# Recognition of Rpo4 by a designed minibinder

The target is Rpo4, a subunit of archaeal RNA polymerase, and the binder is a 94-residue miniprotein.

Target sequence: MIGKEILEEKIIPQAEVREILEEILKNEEEPVYEQKVTLDFLRKFVKISREDAEKAIKELLNLSEKIKPKIAVKLVDLLPSDEDEVRAVFAKERFTLTNDEVGEILKVLDKYRPK

Starting binder sequence: GEEDREKEVNIKIYESELSDDIVVYVITFEIDGEERAYALPVPEEFKDEVLEIIKESIEEIFNLDIDEADDLFKDFVEEIYQEFNIKPEFLINN

This is the structural model for those sequences.
Amino acid sequence: MIGKEILEEKIIPQAEVREILEEILKNEEEPVYEQKVTLDFLRKFVKISREDAEKAIKELLNLSEKIKPKIAVKLVDLLPSDEDEVRAVFAKERFTLTNDEVGEILKVLDKYRPK
Amino acid sequence: GEEDREKEVNIKIYESELSDDIVVYVITFEIDGEERAYALPVPEEFKDEVLEIIKESIEEIFNLDIDEADDLFKDFVEEIYQEFNIKPEFLINN
């Protein structure tokens, strides 16, 4: 089948989903129930701005080849606050982070962590 | 021309994990300058199968106008939940 195309597929942070849904749904008279529930969840639990989430992801990706896009997004979505929580994000990986690597990750997350 | 028709529909599929157990797919359509977003949260265990169905459905609807796409997607969400026996309450209980 040759026709229209999917222009983009990617993993995005929860803060971006929230912004997309807020923009689209503010003009929608009859939103789909699941969209409304999803946005209500995101408004309640996501505190970081889309802009800060994107900056944090970019900085995380630049720290190490060990941090792939999916992991960078997960770090920003979860905003782990200590070493054990950071290591938990990498639990399924075949490598172990050094203490210095964990510290660098925490520094980036703390820079963008909502107050 | 025929080239202009290919520029009339722009589709983006975004994936986001709401939790270890829940994934949301956000699909945006831009048809003739009008944009819609659709969100389809599903249990993580079904995410790959659901993504394939999304892609198949998008390819079938790309010549629709925006109102037809809205109606099709609303039905699509219900059909997905029925097919995988997903209860809408799963978002509340997780």

All structures and binding outcomes described here come from computation, not measurement.

In the starting model, the binder's first strand pairs with the target's strand from Leu7 to Ile12 through backbone hydrogen bonds. The rest of its sheet, its second helix and its tail meet a helical surface that includes target Val17, Leu21, Ile24, Glu34, Val37 and Phe41. Each candidate is built on, and compared with, the current lead, initially this starting design.

## Glu6Asn + Leu18Phe

Binder Glu6 is a loop residue with no persistent target contact. Leu18, on the first strand, rests against target Phe41 and Leu42 and hydrogen-bonds through its backbone to Gln14. The double mutation is predicted to compromise affinity.

Asn6 remains unengaged, while Phe18 adds target Thr38 but loses the hydrogen bond. The ring may be too bulky here, although the two changes cannot be separated.

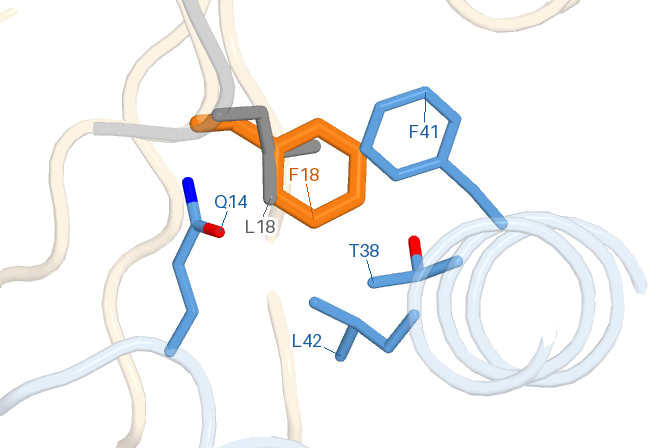
Leu18Phe beside target Gln14, Thr38, Phe41 and Leu42, with the old side chain gray, the new one orange and target residues blue. Dashes in these pictures mark polar contacts in a single prediction; the description keeps to bonds found in a majority of the models.

## Glu15Asp

Binder Glu15 pairs its backbone with target Lys10 and Ile12 and lies against Ile11. Shortening it to aspartate leaves predicted affinity essentially unaltered. Asp15 keeps all these contacts, plausibly because strand pairing relies on the main chain.

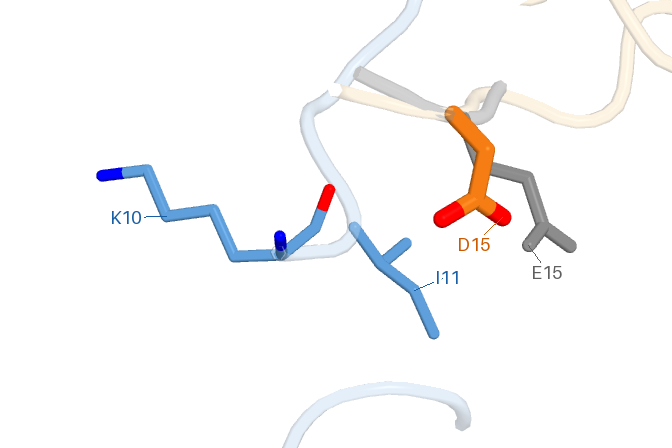
Glu15Asp with target Lys10 and Ile11.

## Leu18Tyr + Ala37Thr

Binder Leu18 again starts against target Phe41 and Leu42, while Ala37, on the third strand, touches Ile24. The pair is likely a major setback.

Thr37 still meets target Ile24. Tyr18 reaches Thr38 and Phe41 but gives up Leu42 and the Gln14 hydrogen bond. Both aromatic replacements at position 18 thus accompany losses, suggesting limited room, though neither is tested alone.

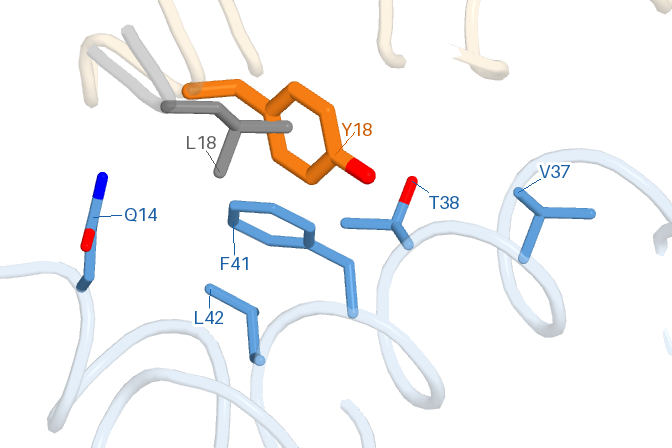
Leu18Tyr among target Gln14, Val37, Thr38, Phe41 and Leu42.

## Phe90Glu

Phe90 lies in the binder's tail and has no lasting contact with the target. When Phe90Glu is modeled, the complex is stabilized, and this candidate becomes the current lead.

Glu90 makes no steady contact either, but its neighbors shift. Binder Ile92 settles on target Val37 and Thr38, Leu91 leaves Val37, and Glu89 meets Tyr33. Exchanging a hydrophobic ring for a water-loving carboxylate may let the tail adopt a better position.

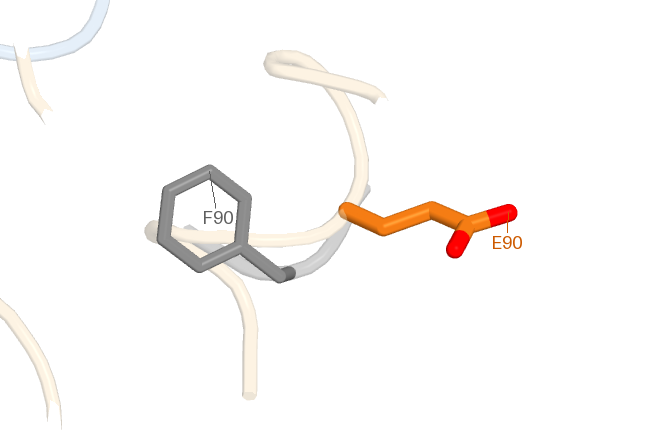
Phe90Glu, with no target residue near enough to draw.

## Tyr81Leu

Tyr81, on the binder's second helix, only grazes target Glu34. The Tyr81Leu mutation is predicted to spare affinity. Leucine makes the same marginal contact, so the ring seems dispensable. A new hydrogen bond between binder Glu89 and target Tyr33 brings no evident gain, and the lead stands.

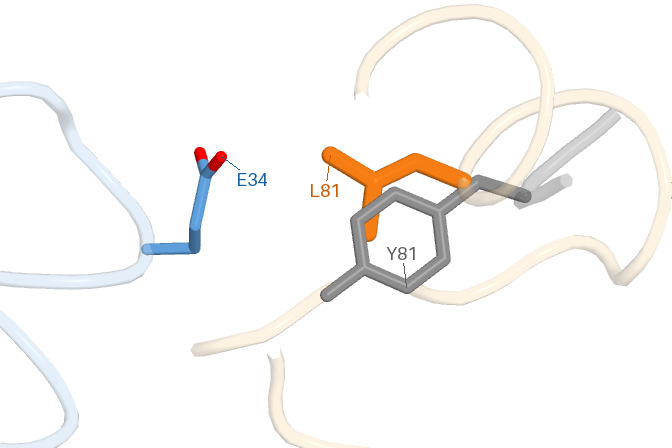
Tyr81Leu next to target Glu34.

## Ile92Leu

In the binder's tail, Ile92 covers target Val37, Thr38 and Phe41. Changing it to leucine has no appreciable effect on computed affinity. Leu92 covers the same residues, suggesting that this largely nonpolar patch accepts either branching pattern.

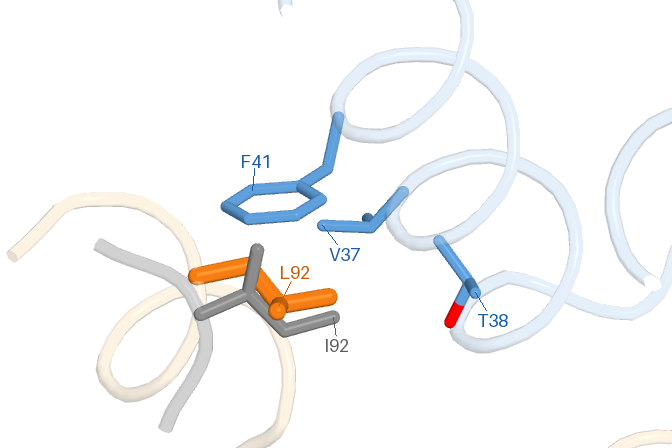
Ile92Leu against target Val37, Thr38 and Phe41.

## Glu89Pro

Binder Glu89, also in the tail, leans on target Tyr33. Glu89Pro is likely a setback.

Pro89 has no steady partner, and binder Ile92 slips off target Thr38. The binder's third strand gains contacts, but Val26 loses target Ile20. Proline's restricted backbone may keep the tail from lying favorably.

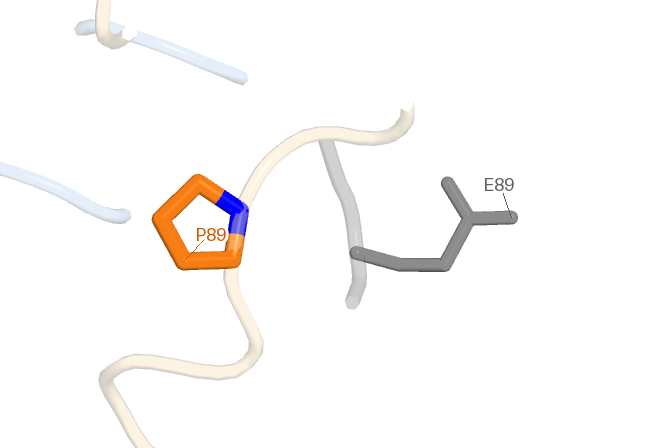
Glu89Pro with the old binder laid onto the new pose and no target residue near enough to draw.

## Ile13Met + Glu15Gln

Both positions belong to the binder's pairing strand: Ile13 bonds to the backbone of target Glu8 and Lys10, and Glu15 to that of Lys10 and Ile12. With both changes modeled, the complex is destabilized.

The hydrogen bonds survive and Met13 adds target Glu9, while binder Lys12 loses Glu8. These contacts do not readily explain the result. Losing a strand-favoring β-branched residue at 13, or the negative charge that both glutamate and aspartate supply at 15, could contribute.

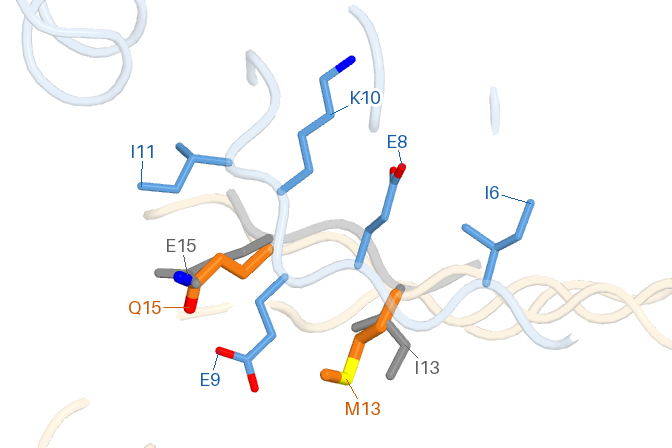
Ile13Met + Glu15Gln along target Ile6, Glu8, Glu9, Lys10 and Ile11.

## Glu8Gln

Binder Glu8 sits in a loop before the first strand, with no regular target partner. The mutation is expected to spare affinity. Gln8 is equally detached, so removing the charge probably goes unnoticed at the interface.

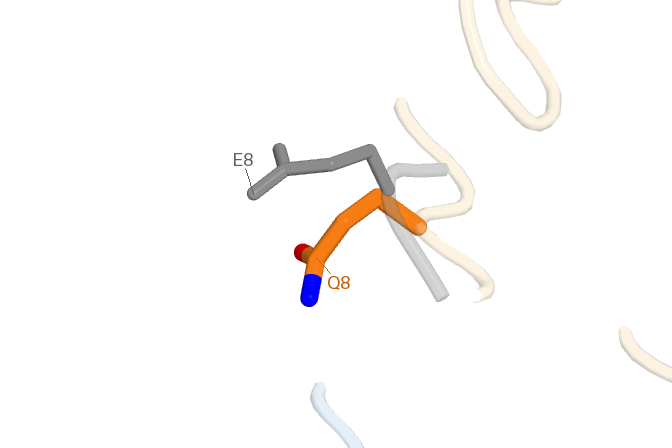
Glu8Gln, with no target residue close enough to show.

## Asn10Lys + Ala39Pro

In the current lead, binder Asn10 has no stable target contact, and Ala39, on the third strand, touches target Leu21. Together the changes increase predicted affinity, and both are carried forward alongside Glu90.

Lys10 merely brushes target Glu5, whereas Pro39 nestles among Leu21, Glu34, Gln35 and Thr38. Binder Tyr38 gains target Gln35, and Asp70 and Phe73 gain Val32, while a few contacts lapse, including Glu89 with target Tyr33. The compact proline ring plausibly fills space that alanine leaves open, but a contribution from lysine cannot be excluded.

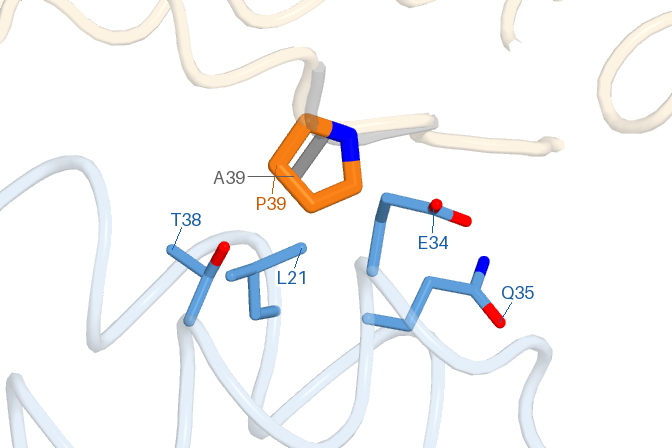
Ala39Pro among target Leu21, Glu34, Gln35 and Thr38.

## Glu17Pro + Val77Met

Binder Glu17 makes a backbone hydrogen bond to target Gln14, and Val77, on the second helix, rests on Glu34. This combination is likely a step backward.

Pro17 keeps the bond and adds target Val73, and Met77 stays on Glu34. However, binder Asp70 and Phe73 leave target Val32, and Pro41 leaves Glu34. The longer methionine may displace the helix, or proline may strain the first strand, outweighing small gains elsewhere.

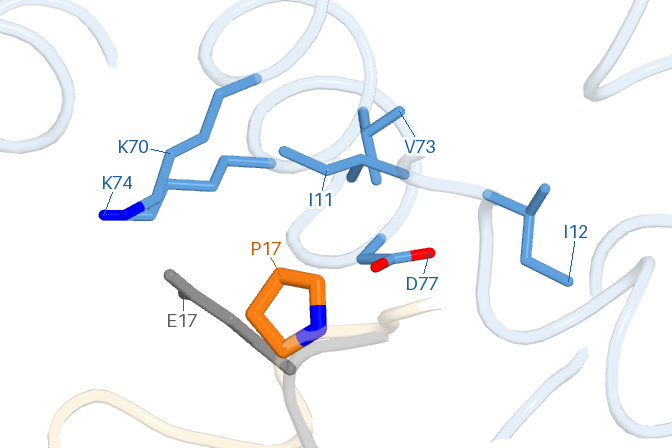
Glu17Pro near target Ile12, Lys70, Val73, Lys74 and Asp77.

## Glu8Gln with Lys10 and Pro39 in place

Binder Glu8 still lacks a steady partner in the current lead. When glutamine is modeled in this setting, the complex is about as stable as before. Gln8 now reaches target Gly3, a peripheral contact that appears to add little.

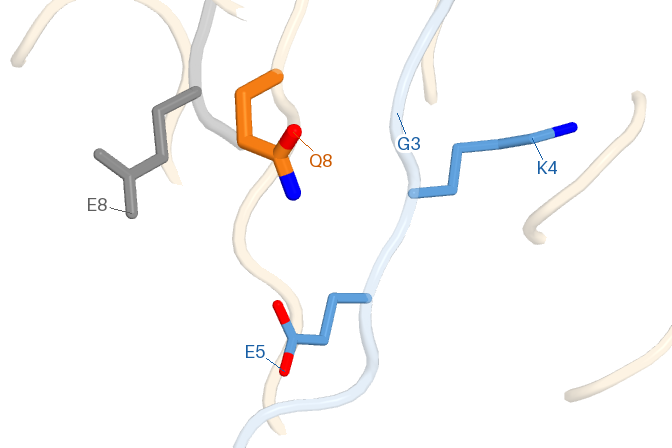
Glu8Gln near target Gly3, Lys4 and Glu5.

## Ala37Gln + Glu59Phe

Binder Ala37 touches target Ile24 and now also hydrogen-bonds through its backbone to Gln35. Glu59, on the first helix, just skims target Ile2. The double mutation compromises predicted affinity.

Phe59 spreads over target Lys4, Glu5 and Ile6, but Gln37 trades both of alanine's contacts for Ile20. Binder Tyr14, Glu15 and Val26 also each lose a nonpolar partner, although some packing forms elsewhere. As with threonine, a larger polar residue at 37 may fit poorly, but an accompanying change again prevents firm attribution.

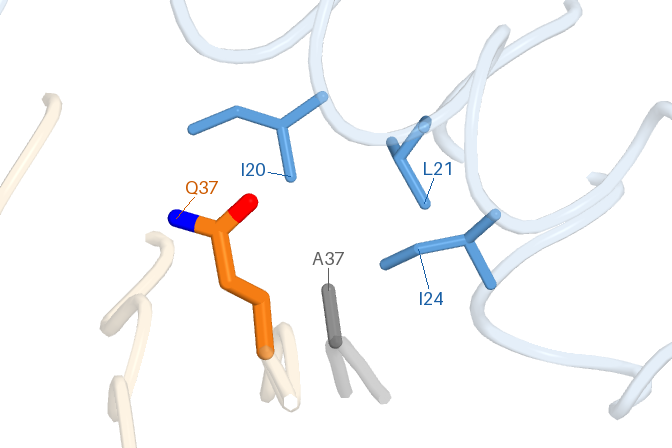
Ala37Gln with target Ile20, Leu21 and Ile24.

## Phe73Met

Phe73, on the binder's second helix, lies against target Val32 and Glu34. The change to methionine does not noticeably alter predicted affinity.

Met73 makes no sustained contact, and binder Tyr38 and Pro39 lose target Gln35 and Glu34, respectively. New packing, including binder Thr28 on target Ile24 and Tyr81 on Glu34, may compensate. The lead keeps phenylalanine.

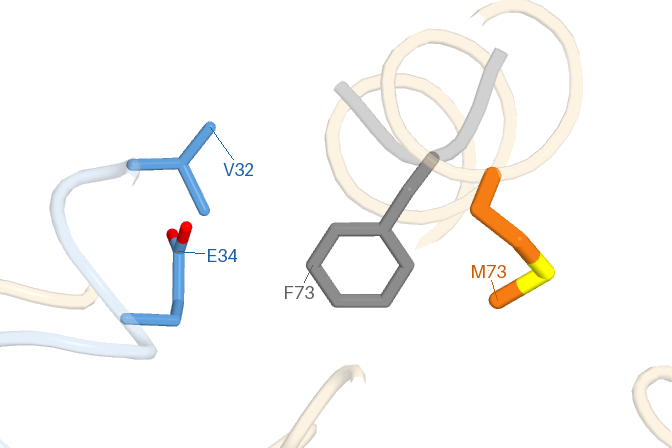
Phe73Met beside target Val32 and Glu34.

## Glu8Lys

Here binder Glu8, without a steady target contact, has its charge reversed. Glu8Lys is likely a wash. Lys8 scarcely reaches target Gly3, and together with the glutamine results this suggests that charge matters little at this position.

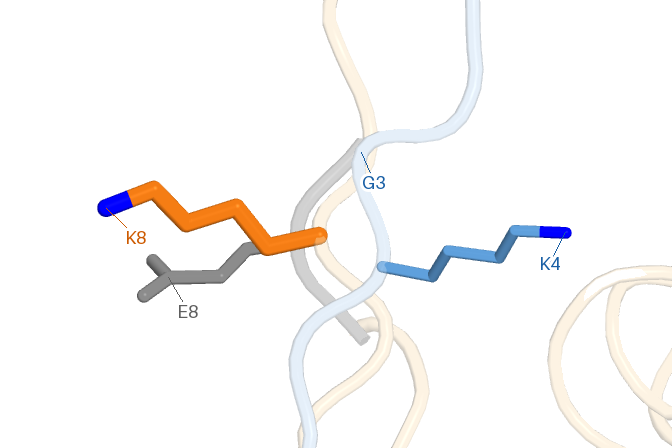
Glu8Lys near target Gly3 and Lys4.

## Ile58Phe

Ile58, on the binder's first helix, has no consistent target contact. When Ile58Phe is modeled, the stability of the complex is largely unaffected, and the lead is retained.

Phe58 reaches target Lys4, Glu5 and Ile6, and binder Lys7 meets Ile2. Extra contact with this mostly polar terminal segment apparently earns little.

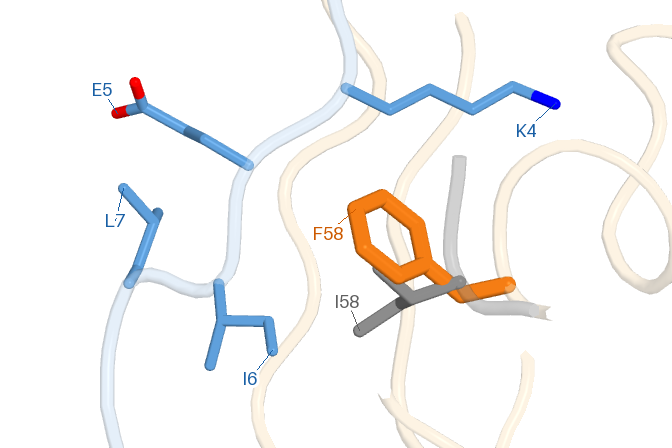
Ile58Phe with target Lys4, Glu5, Ile6 and Leu7.

## The resulting design

The best design overall carries Asn10Lys + Ala39Pro + Phe90Glu. It is predicted to bind far better than the starting design, with a confidently modeled interface.

Final binder sequence: GEEDREKEVKIKIYESELSDDIVVYVITFEIDGEERAYPLPVPEEFKDEVLEIIKESIEEIFNLDIDEADDLFKDFVEEIYQEFNIKPEELINN

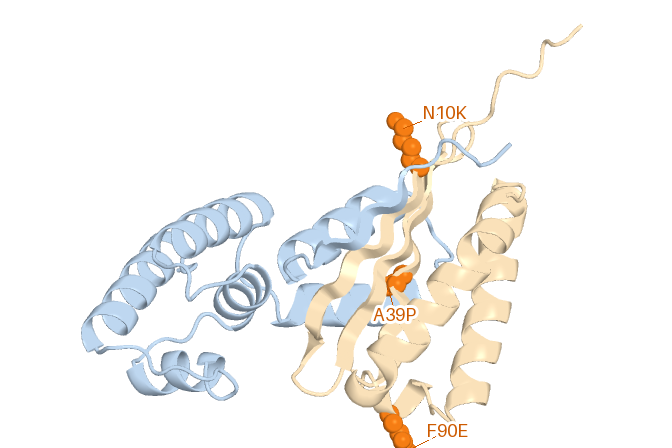
The final complex, with the target pale blue, the binder pale orange and side chains that differ from the start as orange spheres.

## What Rpo4 asks of a binder

The predictions favor an intact pairing strand, with binder positions 13 and 15 bonded to the backbone of target Glu8, Lys10 and Ile12. Isoleucine at 13 and either acidic residue at 15 are compatible with it.

Against the target's helices, they favor compact nonpolar side chains: Leu18 on target Phe41, Ala37 on Ile24, Val77 on Glu34, and Pro39 among Leu21, Glu34, Gln35 and Thr38. These preferences all rest on paired changes. Single changes support glutamate over phenylalanine at binder position 90, and either isoleucine or leucine at 92 to cover target Val37 and Phe41.

The models argue against proline at binder position 89 and, less conclusively, against aromatics at 18, larger polar residues at 37, and the pairs Ile13Met + Glu15Gln and Glu17Pro + Val77Met. Positions 8, 58, 73 and 81 tolerate the replacements tried, and added contact with the target's N-terminal segment brings no predicted gain by itself.